Side-chain swaps in a minibinder against a DUF4258 protein

The target is a DUF4258 domain-containing protein from Bacillaceae.

Target sequence: MFDKKQLKDFMKERFSLTVDTRMIGEETVLLYHEELDESLISKDMLQQLPNPVLFQTYIYNKQSEWIIGVALESETNNPLFLICLKDGERVYSRNLK

Starting binder, the first template: MLTFEEKVEKTARRKAKEYKEQGLNLDEALKAYRDFYNSGPNSRSVDKETYEEALKLIKKLYN

Co-folded model of the target and the binder:
Amino acid sequence: MFDKKQLKDFMKERFSLTVDTRMIGEETVLLYHEELDESLISKDMLQQLPNPVLFQTYIYNKQSEWIIGVALESETNNPLFLICLKDGERVYSRNLK
Amino acid sequence: MLTFEEKVEKTARRKAKEYKEQGLNLDEALKAYRDFYNSGPNSRSVDKETYEEALKLIKKLYN
Repeated sequence: MFDKKQLKDFMKERFSLTVDTRMIGEETVLLYHEELDESLISKDMLQQLPNPVLFQTYIYNKQSEWIIGVALESETNNPLFLICLKDGERVYSRNLK
Repeated sequence: MLTFEEKVEKTARRKAKEYKEQGLNLDEALKAYRDFYNSGPNSRSVDKETYEEALKLIKKLYN
């Protein structure tokens, strides 16, 4: 399970950004493949994800707008894929399975 | 791989069906779809061009 504590550690490790977990917004989002912006997830990765994709989404707005989406397997909540947007642009993605 | 036109068609047909099943009239359905797109992360992760064209197609599908 990917949670706010793991997100805090990830943001520090990957971006050298110390985040206050109390300031992290959290939202669960269900998105169909045909709705997703093609520039965010490669075709090869998308083919390995369920349709629709369940995202646990984290929003952190301090100097910049950060949106971190973690695609989850619906039955287990196992993380499958992580994508990070900074001010609307993808700055990182990683297969987690 | 879906074409742009196929993405618009699939999205609009699914949304229209879902909104009709909820008992929404056209104005309510269009508001619901705009609210979906404008909620938090969706405006950053949902393809804008597909959203704009799907909104128009929902109008046609409701008639």

Nothing here has been measured in a lab: every structure and every effect is a computer prediction.

Q: What does Arg14→Lys do in the binder's first helix?

A: It brings a large predicted loss. Arg14 lies against target Tyr32 and forms salt bridges with target Glu34 and Glu35. The lysine variant cannot be placed reliably on the target, so its contacts are unknown, but a positive charge alone is apparently not enough.

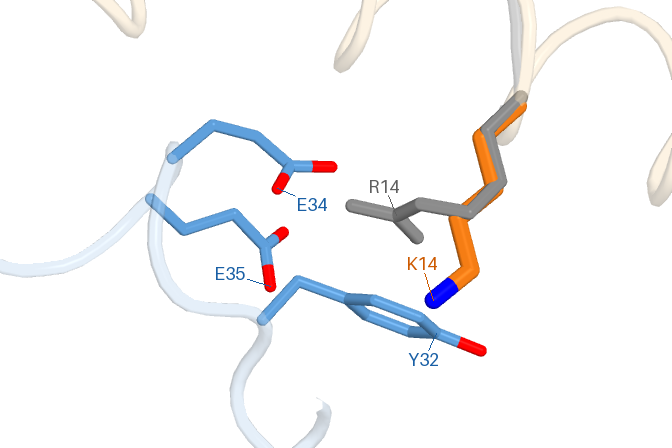
Arg14→Lys overlaid on the template's pose, with the old side chain gray, the new one orange, and target Tyr32, Glu34 and Glu35 blue. The close-ups each come from a single predicted structure, whose polar contacts are dashed; the text counts only contacts that most of the models share.

Q: How does Arg14→His fare?

A: The predicted effect is strongly negative. Again there is no trustworthy model of the complex. Histidine is shorter than arginine and mostly uncharged, so it may replace neither the packing nor the salt bridges.

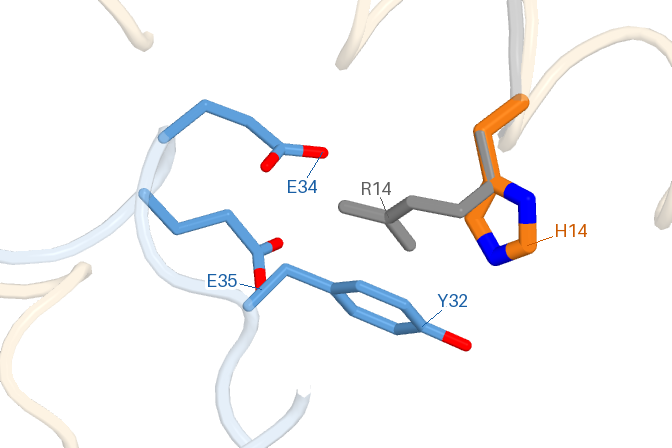
Arg14→His overlaid on the template's pose, beside target Tyr32, Glu34 and Glu35.

Q: What follows from Ser45→Leu, in the loop after the binder's second helix?

A: A large predicted gain, and this variant becomes the template. Both residues make a backbone hydrogen bond with the backbone of target Asp37, but leucine also reaches the hydrophobic target residues Leu31 and Phe55. Other contacts shift too: binder Phe36 meets target Val29, and binder Asn42 bonds to the backbone of target Glu27. A nonpolar side chain plausibly suits this patch better than serine's hydroxyl.

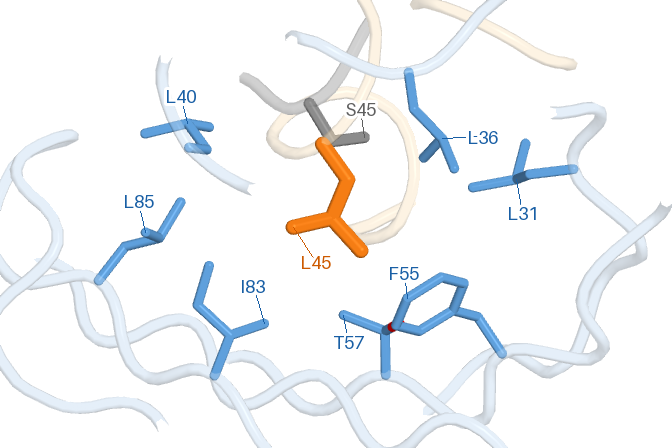
Ser45→Leu among target residues including Leu31, Leu36, Leu40 and Phe55.

Q: In the same loop, what about Asn42→Thr?

A: The predicted effect is neutral, and the template keeps Asn42. Asparagine hydrogen-bonds to target Glu27 and Thr57 and rests against target Val29 and Leu31. Threonine, also small and polar, engages the same partners, which probably explains the tie.

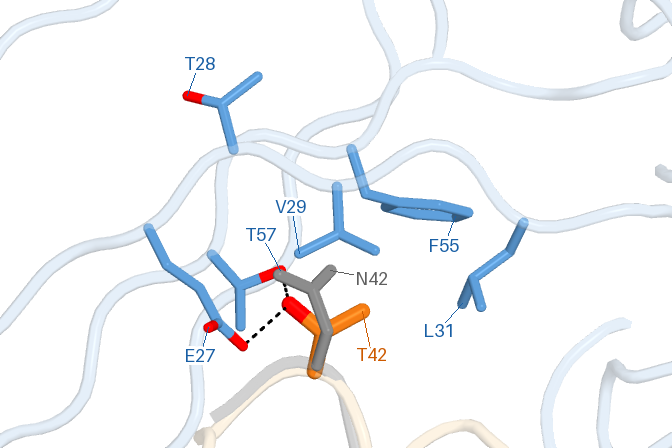
Asn42→Thr with target Glu27, Val29, Leu31 and Thr57.

Q: What is the effect of Thr11→Arg, in the first helix?

A: Essentially no predicted change, so the swap is not kept. Thr11 only grazes target Glu34 and Glu35. Arginine leans on Glu35 but, despite the opposite charges, forms no salt bridge.

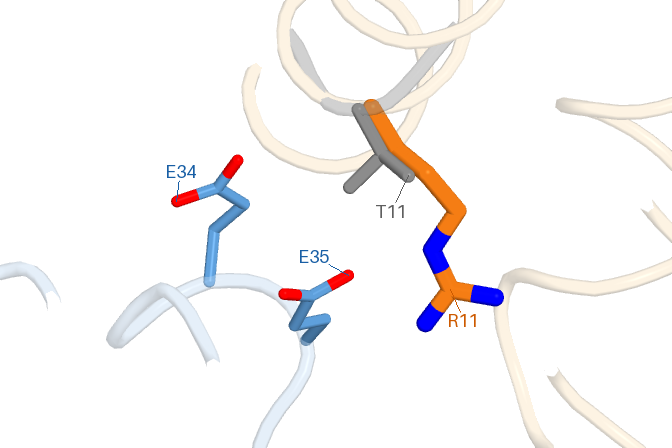
Thr11→Arg beside target Glu34 and Glu35.

Q: How does the binder's loop respond to Pro41→Lys?

A: With a predicted loss. Pro41 sits against target Glu27, Thr57, Tyr58 and Ile59, whereas lysine merely brushes target Ile67. Binder Phe36 also loses target Val29, and binder Asn42 its bond to the Glu27 backbone. A long, charged side chain seems ill suited to this partly hydrophobic surface.

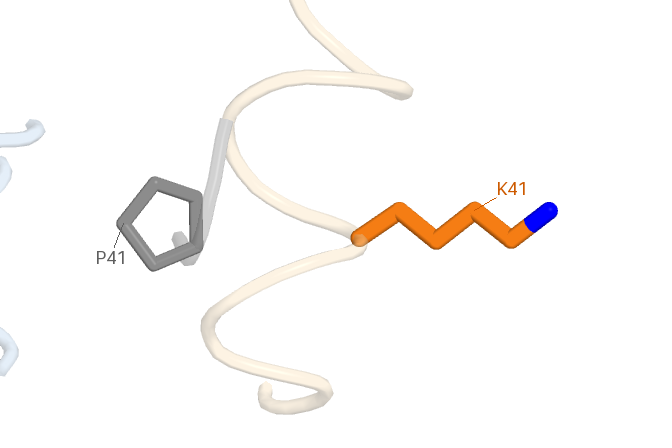
Pro41→Lys, with the template binder superimposed on the variant's pose.

Q: What happens with Leu45→Ala?

A: The prediction is about level, and Leu45 stays. Alanine keeps the backbone bond to target Asp37 but gives up target Leu31 and Phe55, while binder Phe36 and Val46 pick up target Glu35. Leucine's extra packing therefore looks dispensable, and its advantage over serine may owe more to removing the hydroxyl.

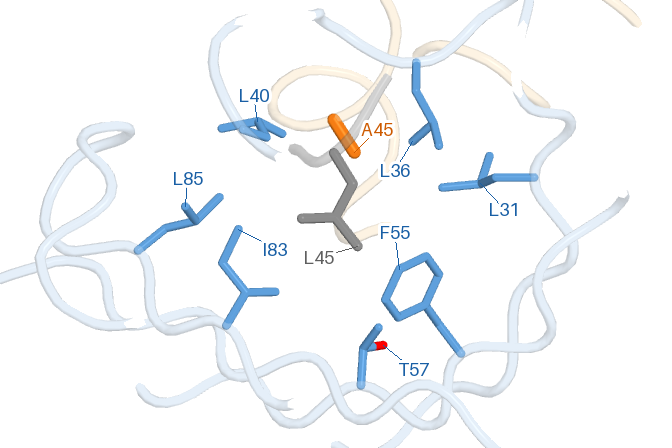
Leu45→Ala among target residues including Leu31, Leu36, Leu40 and Phe55.

Q: Back in the first helix, what does Arg14→Phe do?

A: Its predicted effect is neutral, and the template retains arginine. Phenylalanine still lies against target Tyr32 but cannot form the salt bridges, while binder Lys15 now pairs with target Glu35. Taken with lysine and histidine, this suggests that a good fit against Tyr32 matters more here than charge.

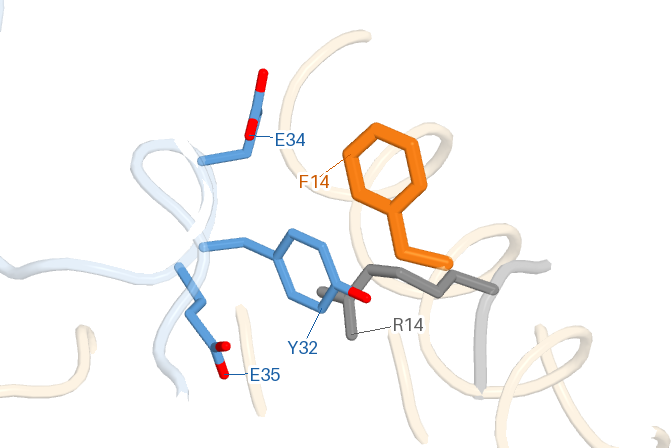
Arg14→Phe with target Tyr32, Glu34 and Glu35.

Q: And Phe36→Tyr, in the second helix?

A: This swap gives a predicted loss. Phe36 presses on target Val29 and Leu31, but tyrosine only skims target Leu30, Leu31 and Glu35. The added hydroxyl is probably hard to accommodate against nonpolar side chains.

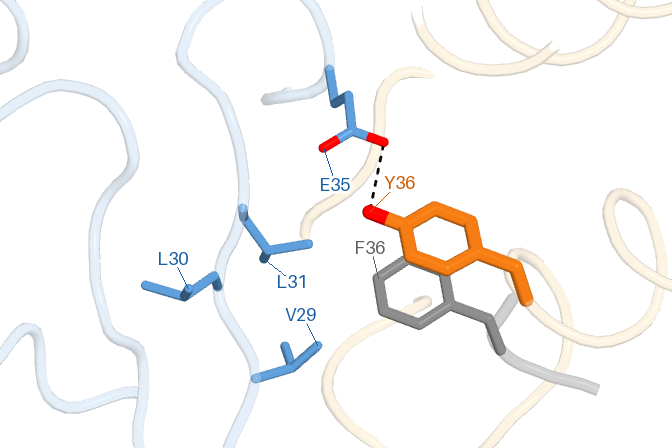
Phe36→Tyr near target Val29, Leu30, Leu31 and Glu35.

Q: What comes of Thr11→Ile?

A: Neither a predicted gain nor a loss, so Thr11 remains. Isoleucine makes fuller contact with target Glu34 and Glu35 than threonine does, but a hydrocarbon side chain may have little to offer these acidic residues.

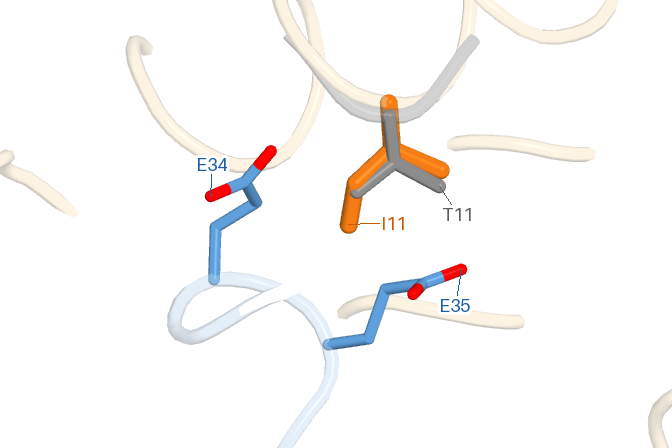
Thr11→Ile beside target Glu34 and Glu35.

Q: How does the loop swap Asp47→His fare?

A: The predicted effect is positive, and His47 joins Leu45 in the template. Asp47 holds a negative charge close to target Asp37. Histidine rests against that residue instead and preserves the backbone hydrogen bond to target Glu35. Relief of charge repulsion is the likely reason, although contacts also rearrange elsewhere, with binder Pro41 trading target Ile59 for Val29 and Ile67.

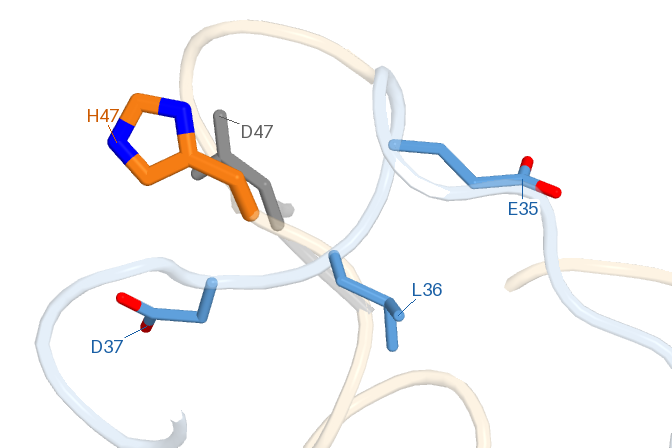
Asp47→His with target Glu35, Leu36 and Asp37.

Q: What does Leu45→Ile do to this template?

A: It produces a predicted loss. Both isomers touch target Leu31 and keep the backbone bond to target Asp37, so their own contacts do not explain it. Isoleucine branches next to the backbone and may nudge the loop: binder Pro41 loses target Val29, and binder Arg44 loses target Gly88.

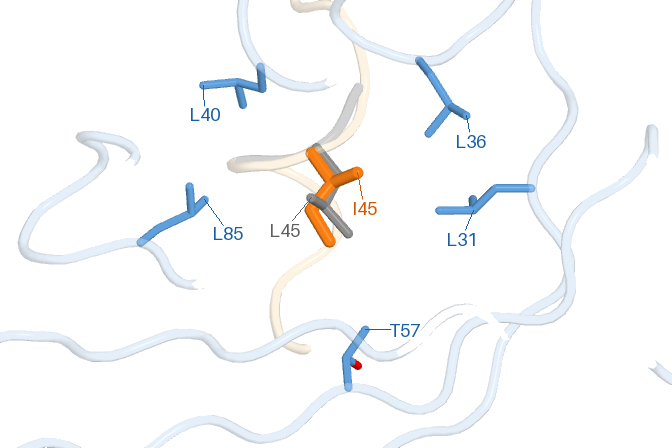
Leu45→Ile among target Leu31, Leu36, Leu40, Thr57 and Leu85.

Q: What about Pro41→Ala?

A: A predicted gain, and the swap is carried into the template. Alanine keeps proline's contacts with target Thr57 and Ile67 but lets go of target Val29, so added packing is not the cause. Perhaps it frees the backbone from proline's constraint while staying compact and nonpolar, as lysine does not.

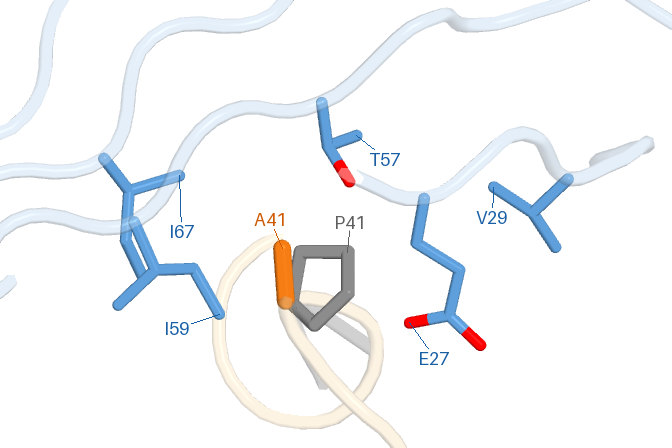
Pro41→Ala with target Glu27, Val29, Thr57, Ile59 and Ile67.

Q: Earlier in the loop, what is the effect of Ser39→Lys?

A: The prediction hardly moves, and Ser39 is kept. Serine hydrogen-bonds to target Glu27, while lysine lies against it without a salt bridge. One modest contact appears to replace another.

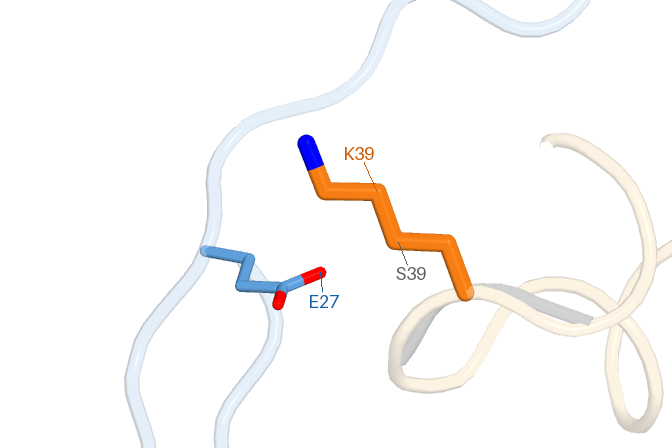
Ser39→Lys beside target Glu27.

Q: What follows from Val46→Ala, also in the loop?

A: A large predicted loss. Val46 rests on target Glu35, whereas alanine scarcely reaches that residue or its neighbours. Other loop contacts shift, with binder Ala41 leaving target Ile67 and binder Leu45 meeting target Phe55. Valine's bulk may brace the stretch where binder residues 45 and 47 bond to the target's backbone.

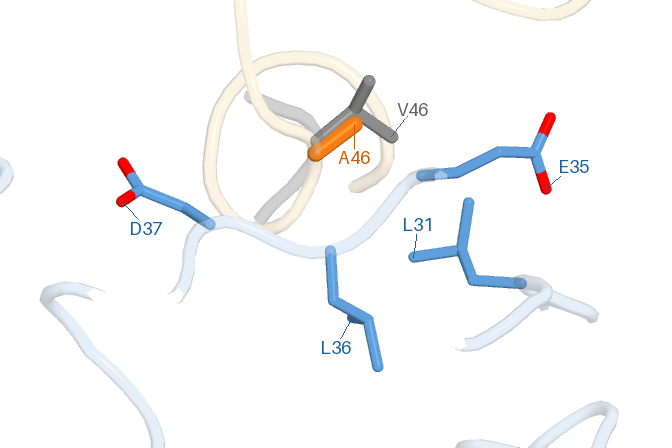
Val46→Ala near target Leu31, Glu35, Leu36 and Asp37.

Q: How does Arg14→Trp fare?

A: The predicted effect is strongly negative. Tryptophan touches target Tyr32 and forfeits the salt bridges, while binder Lys15 pairs with target Glu35. All of that also holds for phenylalanine, so the difference may lie in the larger ring displacing the helix. In keeping with this, binder Met1 leaves target Lys43 and binder Leu2 meets target Glu34.

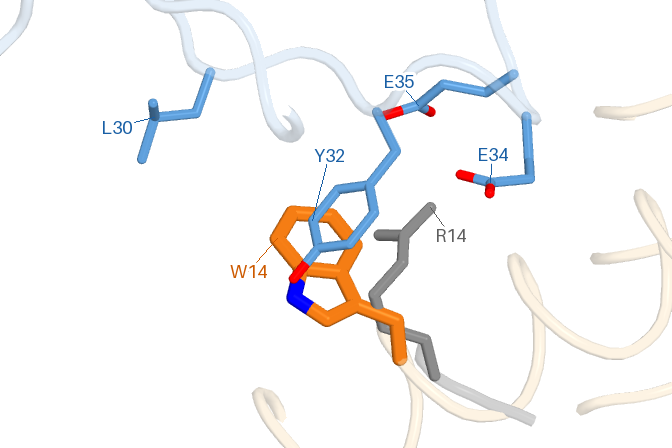
Arg14→Trp with target Leu30, Tyr32, Glu34 and Glu35.

The best design combines Pro41→Ala, Ser45→Leu and Asp47→His. It shows a large predicted gain over the start, and its interface is modelled with confidence.

Final sequence: MLTFEEKVEKTARRKAKEYKEQGLNLDEALKAYRDFYNSGANSRLVHKETYEEALKLIKKLYN

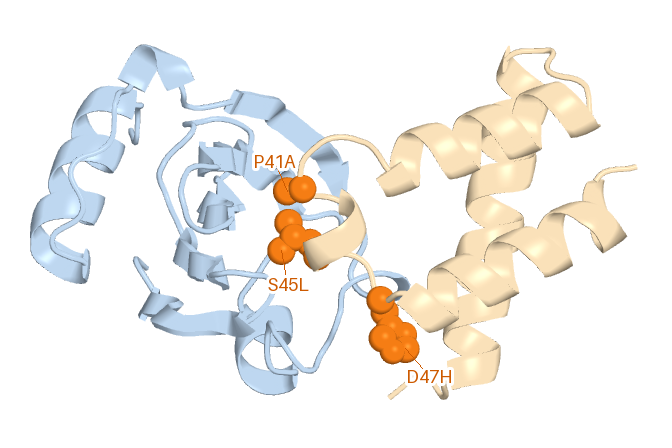
The final complex, with the target pale blue, the binder pale orange, and the side chains of binder Ala41, Leu45 and His47 as orange spheres.

The predictions favor a binder that meets this target with both its first helix and the loop after its second. On the first helix, position 14 needs a side chain that fits against target Tyr32: arginine, which also pairs with target Glu34 and Glu35, or phenylalanine. On the second helix, position 36 prefers phenylalanine against target Leu31.

In the loop, they favor small, nonpolar alanine at 41, leucine or alanine at 45, and valine's bulk at 46. Positions 45 and 47 supply backbone hydrogen bonds, and a mostly neutral histidine at 47 suits the nearby target Asp37. Binder positions 11, 39 and 42 tolerate the swaps tried, and adding positive charge at 11 or 39 brings no predicted gain despite the acidic surface opposite. The residues to avoid in the binder, by these predictions, are lysine, histidine or tryptophan at 14, tyrosine at 36, lysine at 41, serine or isoleucine at 45, alanine at 46 and aspartate at 47.